# Mutating a two-helix minibinder against a bacterial cytidylyltransferase

A single tryptophan sat among the tyrosines and charged side chains of this site on 2-C-methyl-D-erythritol 4-phosphate cytidylyltransferase from Lachnospiraceae. A 71-residue minibinder laid two helices across that surface.

Target sequence: MYEGRKVYAIVLAAGSGRRMHSKQKKQFMEILGKPLFAWSAEKFDRHPSVDGIIITTSEEDIPYMKSLTGPLSKLCAIIPGGKERYNSVYNGLAEIRSIEHIDTDSASSENDPIVLIHDCARPMLTDPIIDDSIRYAAKYHATAIGMPVKDTIKILDEDHFVKSTPERSSVWLMETPQSFDFSLIYNAYRKLIDQEKAGRLMIPVTDDAMVVESYTGTRVRIVAGSYENIKITTPEDIKIAELYLSR

Starting binder: SREELRARARELRDAQEAAQGRVNEVMDEVEEAKEEGPSEELERLKEEARQIIKALQEMGLALSRVLNALQ

Computed backbone of the complex, before any changes:
């Protein structure tokens, strides 16, 4: 609960993990004896302001996920993800709507929930990141965790010559959580799904901030996170995560 | 030595965490100052944010080098 508003976390745990080159699915691979998804799910569960957790995972994995999540006292549901990341997010948002009995056609109320959308592949989530995600989403309505690029970036032309060099302080790497007023993000995703069903989806949807940018008049506010808040995508990333999490 | 590298990593991680919190506070103050219109305070806050962002980038590079040397 934050300033009279419920706080929900959607933990996305349905990835195939093809780049891991492992028989075990990425969300279940262990870091220091704990499944990847559980690192961040437990951070949300222990956080005093978080009221509920939704985990999305592959339908076939729901029984196994249930067996691993008994300790999560704030877990509201384990639900199937969809074909794409944005389908999984929409399923999580629809679940929150159902739990809270929210009418989608209503104007935003003063008790509109806050939603944090998080990739389970980012296990280095911290309480300060959750704190900032909640308080700045409450103030700015749409936020995303990120960090400025550390290295010089080049924009190339089609022939692989340098076209320009943007200022590094203006270029940010996106992380999660990405955090929103529930009514804002749900309605933005509704429009996205309607366009997909109509065969009119013309953009490659890569994160939740992009959905807000594309379907609303609300600007997304960047909130600084951590360079340690990496996404685990390769076996080498597991070793790095062990260093960060063993401190 | 490896002990020196680990101590340096801890130092950099602590400094990064403090700077991450501070830059978010300063960026929030920039938004509030913008609502009052152009001012010397607004420009001072913008410069402070730029300096903290630069420090974060420098610490991130330094930490990457230390962690790579530990592997």
């Amino acid at each position: 609960m934050y300033e009279g508003r419920k706080v929900y976390a959607i933990v996305l745990a349905a990835g195939s993990g093809r780049r891991m080159h492992s028989k075990q699915k990425k969300q279940f691979m262990e870091i220091l004896g704990k499944p990847l998804f559980a690192w961040s799910a437990e951070k949300f569960d222990r956080h005093p302001s978080v009221d509920g957790i939704i985990i999305t995972t592959s339908e076939e994995d729901i029984p196994y996920m249930k067996s691993l999540t008994g300790p999560l006292s704030k877990l509201c549901a384990i639900i199937p993800g969809g074909k794409e990341r944005y389908n999984s997010v929409y399923n999580g948002l629809a679940e929150i709507r159902s739990i809270e009995h929210i009418d989608t056609d209503s104007a935003s109320s003063e008790n509109d929930p806050i939603v944090l959308i998080h990739d389970c592949a980012r296990p280095m989530l911290t309480d300060p990141i959750i704190d900032d995600s909640i308080r700045y989403a409450a103030k700015y309505h749409a936020t995303a965790i990120g960090m400025p690029v550390k290295d010089t970036i080049k924009i190339l032309d089609e022939d692989h010559f340098v076209k320009s060099t943007p200022e590094r302080s203006s270029v940010w790497l996106m992380e999660t959580p990405q955090s929103f007023d529930f009514s804002l993000i749900y309605n933005a995703y509704r429009k996205l799904i309607d366009q997909e069903k109509a065969g009119r989806l013309m953009i490659p949807v890569t994160d939740d901030a992009m959905v807000v940018e594309s379907y609303t008049g609300t600007r997304v506010r960047i909130v600084a996170g951590s360079y340690e808040n990496i996404k685990i995508t390769t076996p080498e990333d597991i070793k790095i995560a062990e260093l960060y999490l063993s401190r | 030595s490896r002990e020196e590298l680990r101590a340096r990593a801890r130092e950099l991680r602590d400094a990064q965490e403090a700077a991450q919190g501070r830059v978010n506070e300063v960026m929030d103050e920039v938004e509030e100052a913008k609502e009052e219109g152009p001012s010397e305070e607004l420009e001072r806050l913008k410069e402070e944010a730029r300096q903290i962002i630069k420090a974060l980038q420098e610490m991130g590079l330094a930490l990457s080098r230390v962690l790579n040397a530990l592997q």

Nothing was tested at the bench, so all structures and changes in binding here are a model's predictions. Each candidate was made from the baseline, meaning the best design up to that point. Residues numbered up to 71 below belong to the binder, and those above 100 to the target.

## Glu17 to Val, Asp28 to Val, Glu32 to Tyr, Ile53 to Leu

Predicted affinity fell sharply, and the candidate could not be placed reliably on the target. On helix 1, Asp28 and Glu32 had both formed salt bridges with target Lys139, so removing both acids was a plausible cause.

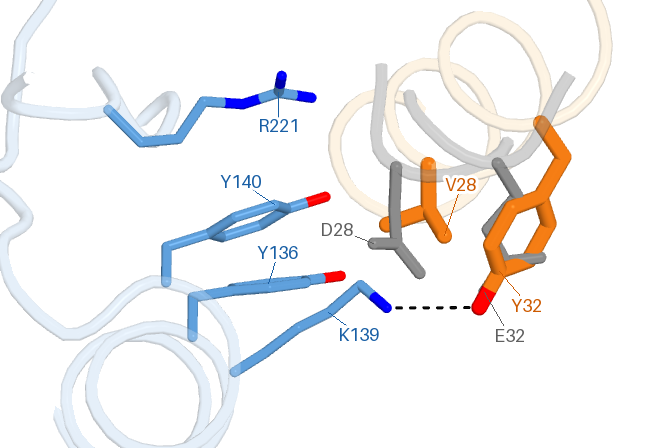
Asp28 to Val and Glu32 to Tyr near Tyr136, Lys139 and Tyr140, with old side chains gray, new ones orange and target residues blue. Each close-up shows one of several predicted models, with close polar atoms joined by dashes; some don't hold up in repeat predictions, and the text doesn't count them.

## Gln57 to Asn, Leu61 to Met, Gln71 to His

These mutations brought a large drop in predicted affinity and left the binding mode uncertain. On helix 2, Gln57 had hydrogen-bonded to the Val149 backbone while Leu61 rested against Lys150. The shorter Asn may have been unable to reach that backbone.

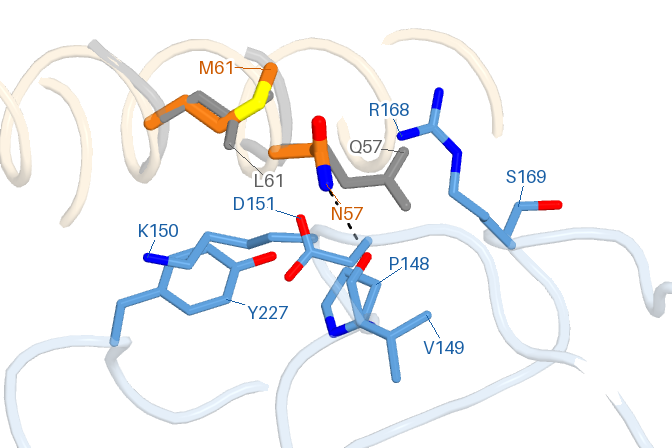
Gln57 to Asn and Leu61 to Met beside target Pro148, Val149 and Lys150.

## Asp14 to Gln, Asn24 to Arg

Predicted affinity plunged, with no dependable complex to inspect. Asn24, on helix 1, had nestled against Tyr136 and Val223, hydrogen-bonding to Asp132 and the Ala224 backbone. Arg was probably too long for that space.

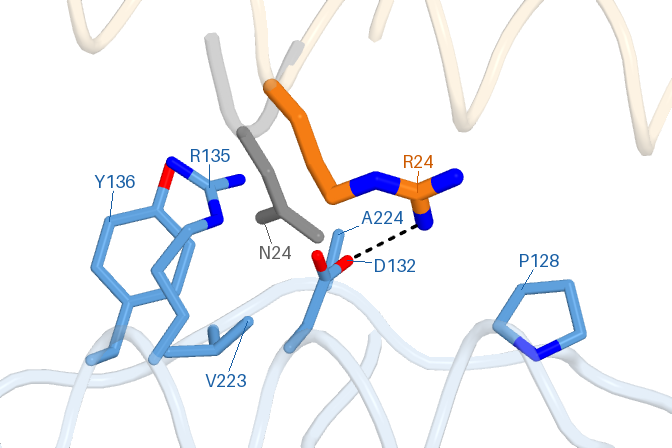
Asn24 to Arg among target Asp132, Tyr136, Val223 and Ala224.

## Gln16 to Met, Ser64 to Asp

Predicted affinity rose, and both mutations entered the baseline. Asp64 turned serine's hydrogen bond with Lys150 into a salt bridge, while Met16 settled against Tyr227, which Gln had only grazed. Either the charge pairing or the nonpolar contact could have helped.

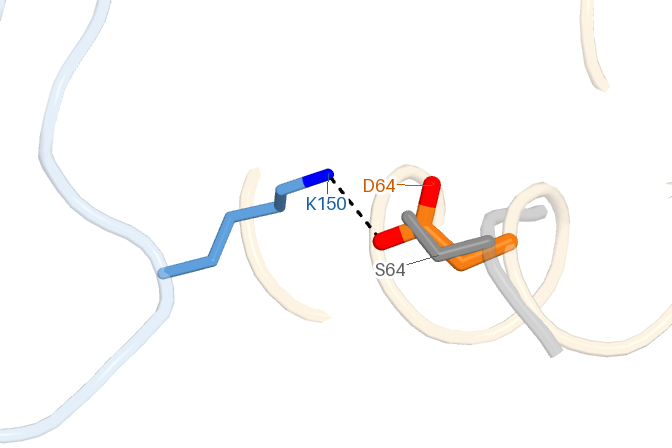
Ser64 to Asp beside target Lys150.

## Arg13 to Glu, Glu17 to Asp, Leu56 to Val

The result was a steep fall in predicted affinity. Arg13 had paired with target Glu228, whereas Glu13 and Asp17 both put negative charge near it. That repulsion likely outweighed Glu13's new salt bridge to Arg247. Val56 also exchanged leucine's Met147 contact for Tyr227.

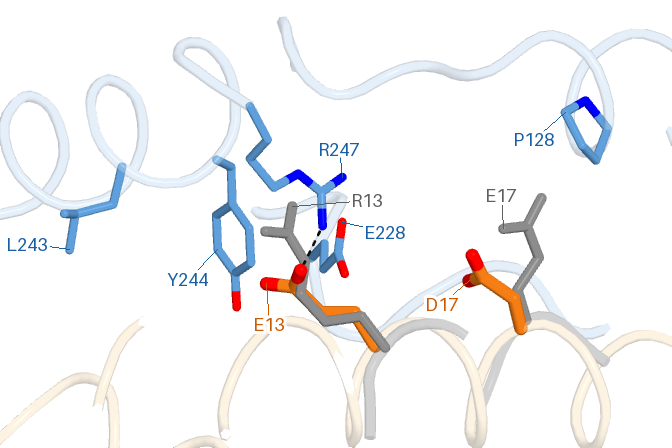
Arg13 to Glu and Glu17 to Asp near target Glu228, Tyr244 and Arg247.

## Leu56 to Trp, Gln57 to Val, Asp64 to Gln

Predicted affinity dropped far below the baseline. Trp56 covered more surface, reaching the site's tryptophan, Trp172. However, Val57 could not hydrogen-bond to the Val149 backbone, and Gln64 reduced the Lys150 salt bridge to a hydrogen bond. The extra bulk apparently did not compensate.

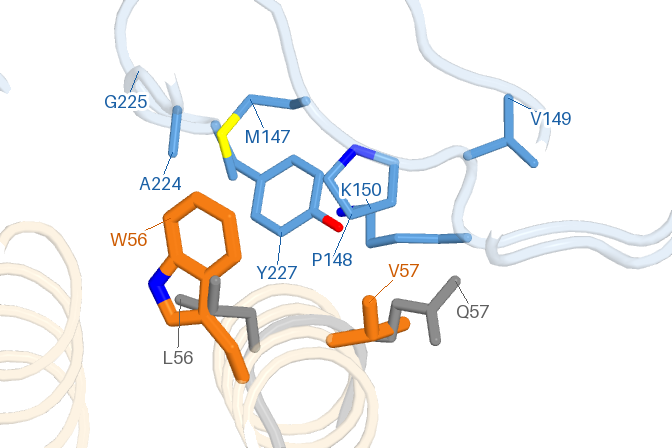
Leu56 to Trp and Gln57 to Val near target Met147, Pro148, Val149 and Lys150.

## Gln20 to Lys, Glu31 to Phe, Leu63 to Phe, Leu67 to Ile

This set raised predicted affinity and was carried forward. Lys20 traded a hydrogen bond to the Gly225 backbone for a salt bridge with Asp132. Phe31 stayed against Tyr140 but gave up the Arg221 bridge. On helix 2, Phe63 lay against Glu228 and Tyr244, and Ile67 added contact with Leu243. No single mutation could be credited.

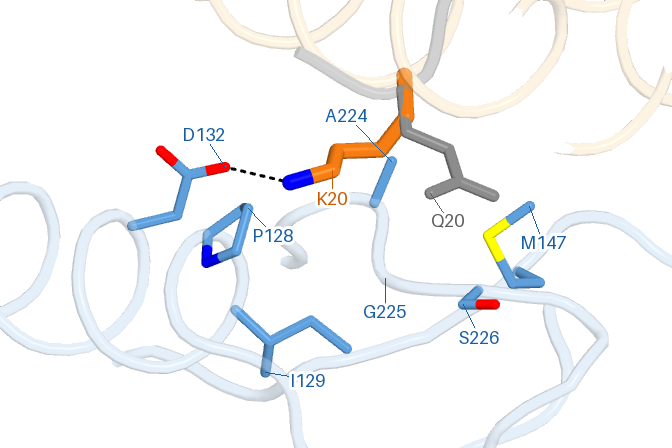
Gln20 to Lys near target Asp132, Ala224 and Gly225.

## Arg6 to Tyr, Arg13 to Gln, Phe63 to Ala

Predicted affinity fell. Tyr6 picked up Leu243, but neutral Gln13 lost the Glu228 salt bridge, and Ala63 made no lasting contact. The binder's hold around Glu228 and Tyr244 had probably loosened.

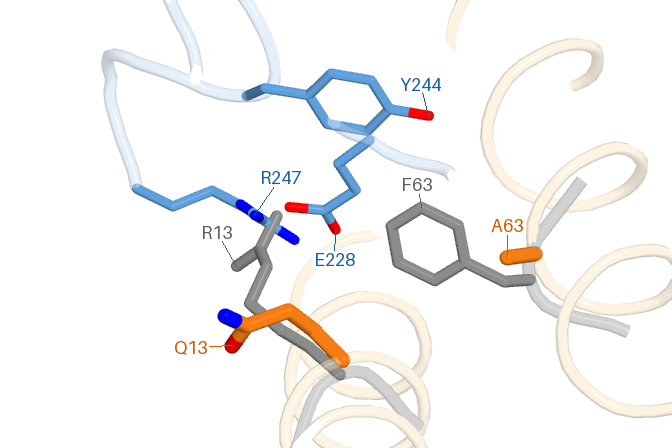
Arg13 to Gln and Phe63 to Ala beside target Glu228 and Tyr244.

## Lys20 to His, Gln57 to Tyr

The pair lowered predicted affinity. His20 bonded to the Gly225 backbone, as the original Gln had, but did not pair with Asp132. Tyr57 leaned on Lys150 and Arg168, abandoning the Val149 hydrogen bond. Either lost polar contact might have been responsible.

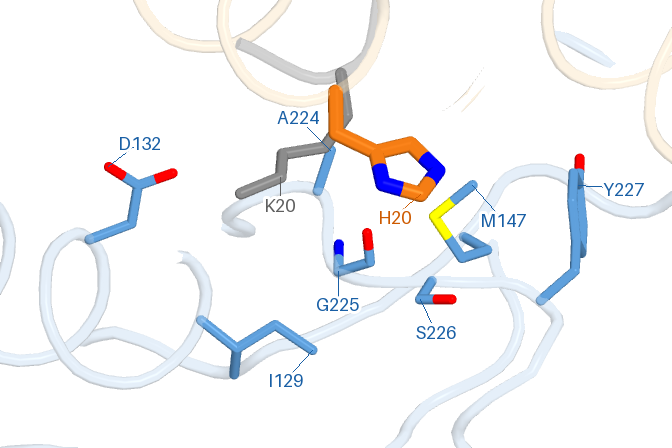
Lys20 to His near target Asp132, Met147 and Gly225.

## Asn24 to Glu, Phe31 to Met, Gln71 to Val

A large loss of predicted affinity followed. Glu24 paired with Arg221, and target Asp132 lost both its hydrogen bond from position 24 and its bridge to Lys20. That seemed the likeliest cause, since Met31 still met Tyr140 and Val71 remained peripheral.

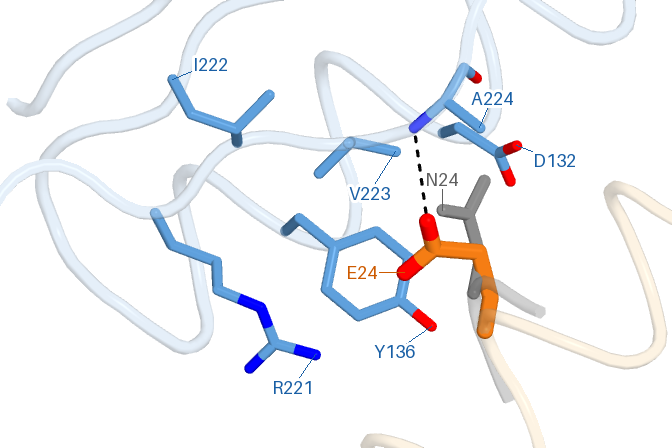
Asn24 to Glu among target Asp132, Arg221 and Ala224.

## Ala49 to Leu, Met59 to Leu, Phe63 to Tyr

Predicted affinity went up, making this candidate the baseline. Tyr63 kept the ring contacts with Glu228 and Tyr244 and added a hydrogen bond to Glu228, a natural partner for its hydroxyl. Neither leucine consistently touched the target, though they may have stabilized helix 2.

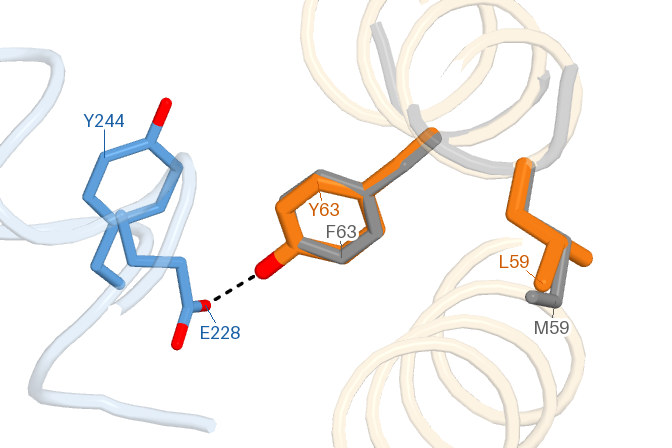
Phe63 to Tyr and Met59 to Leu, shown with target Glu228 and Tyr244.

## Arg13 to Phe, Phe31 to Glu, Arg44 to Glu, Tyr63 to Leu

Here predicted affinity fell heavily. Phe13 and Leu63 offered Glu228 neither a salt bridge nor a hydrogen bond, and Leu63 only brushed Tyr244. Glu31's new bridge to Arg219 apparently could not make up for this. Position 44 stayed off the interface.

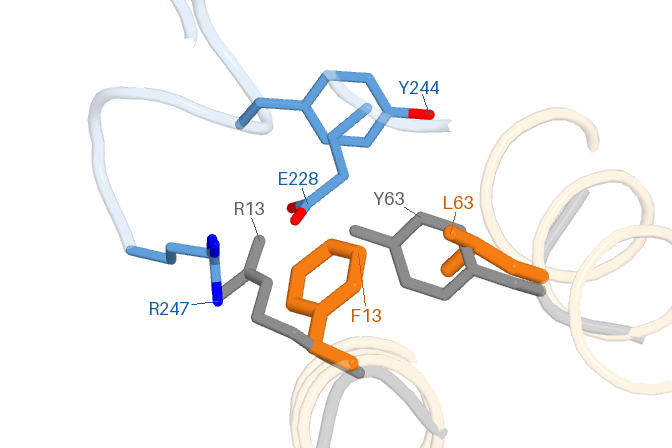
Arg13 to Phe and Tyr63 to Leu near target Glu228, Tyr244 and Arg247.

## Arg2 to Ile, Lys20 to Glu, Asp28 to Asn, Phe31 to Met

Predicted affinity declined. Reversing the charge at position 20 removed the Asp132 salt bridge, and Asn28 held Lys139 by a hydrogen bond alone. Those losses probably counted for more than Met31's added contact with Arg221.

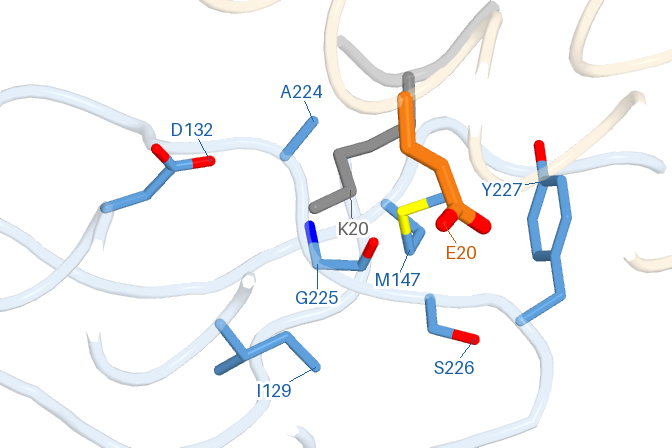
Lys20 to Glu near target Asp132, Met147 and Gly225.

## Met16 to Phe, Leu61 to Tyr

With these two aromatics, predicted affinity went down. Phe16 lay against Glu228, where Met had by now only skimmed Tyr227. Tyr61 lost most of leucine's contact with Lys150, suggesting that an aliphatic side chain fitted that lysine better.

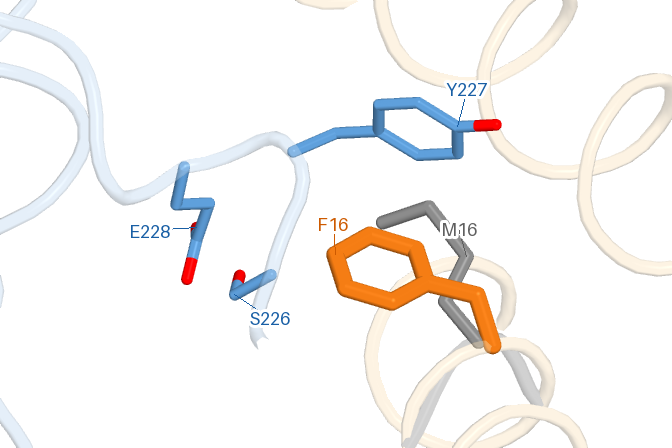
Met16 to Phe beside target Tyr227 and Glu228.

## Lys20 to Gln, Asn24 to Asp, Ile53 to Leu, Gly60 to Gln

Predicted affinity fell steeply, and no trustworthy bound arrangement emerged. The candidate removed Asp132's positive partner and replaced its hydrogen-bonding partner with another acid. Repulsion was plausible, but there were no reliable contacts to check.

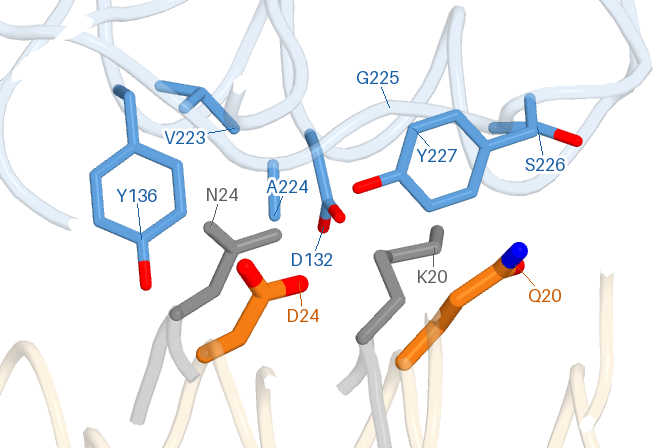
Asn24 to Asp and Lys20 to Gln near target Asp132, Tyr136 and Ala224.

## Met16 to Ile, Phe31 to Asp

This candidate lost predicted affinity. Ile16 remained marginal, while Asp31 gained a hydrogen bond to Tyr140 and a salt bridge to Arg221. Packing shifted elsewhere, with Val23 leaving Ala224, but the contacts did not clearly explain the fall.

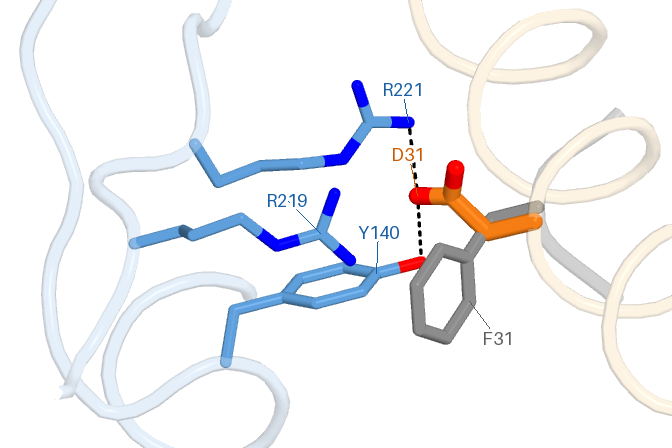
Phe31 to Asp near target Tyr140, Arg219 and Arg221.

## Ile53 to Tyr, Glu58 to Asp, Gly60 to Gln, Gln71 to Glu

Predicted affinity sank far below the baseline. Tyr53 kept isoleucine's partners, including Trp172, and Gln60 reached Lys150 and Tyr227. The added bulk may have displaced the binder, because Lys20 lost Asp132 and Leu56 lost Pro148.

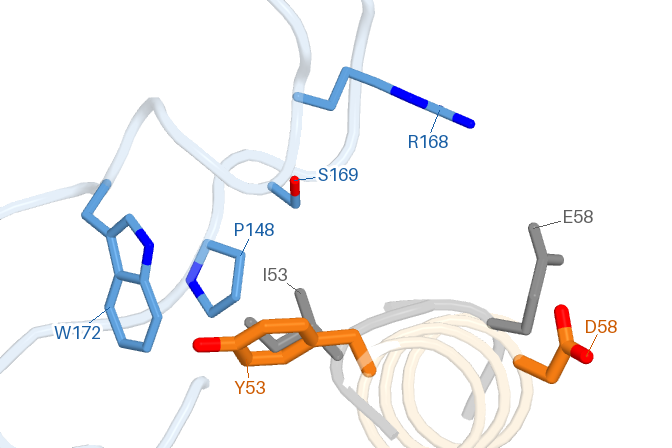
Ile53 to Tyr and Glu58 to Asp, shown with target Pro148, Ser169 and Trp172.

## The best design and what this target wants

The best candidate was the one that introduced Leu49, Leu59 and Tyr63, having inherited Met16, Lys20, Phe31, Asp64 and Ile67. Its predicted affinity was far above the starting binder's, and its interface was modelled with confidence.

Best binder: SREELRARARELRDAMEAAKGRVNEVMDEVFEAKEEGPSEELERLKEELRQIIKALQELGLAYDRVINALQ

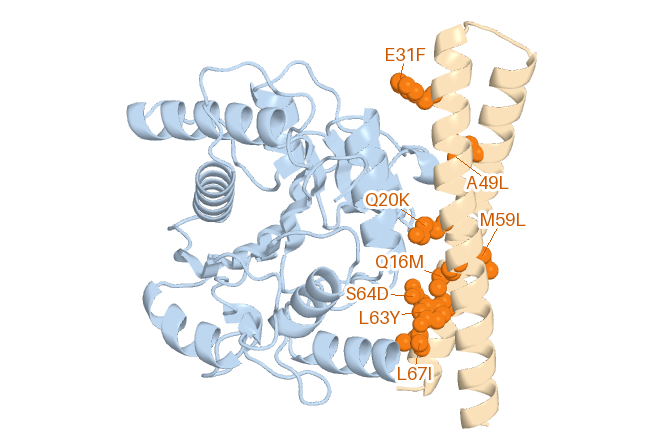
The whole complex, with the target pale blue, the binder pale orange and side chains that differ from the start as orange spheres.

On helix 1, the predictions favored matched charges: Arg13 for target Glu228, Lys20 for Asp132, and acids at 28 and 32 for Lys139. Between them, small, neutral Asn24 bonded to both Asp132 and the Ala224 backbone. Phe31 supplied a ring against Tyr140.

On helix 2, they favored medium-sized aliphatic side chains, with Ile53 against Trp172, Leu56 against Met147, Leu61 against Lys150 and Ile67 against Tyr244. The preferred polar anchors were Gln57 for the Val149 backbone, Tyr63 for Glu228 and Asp64 for Lys150.

The predictions argued against acids facing Asp132 or Glu228, a charge at position 24, and extra bulk at 53, 56 or 60. Because every candidate combined mutations, these preferences for individual positions remain inferences.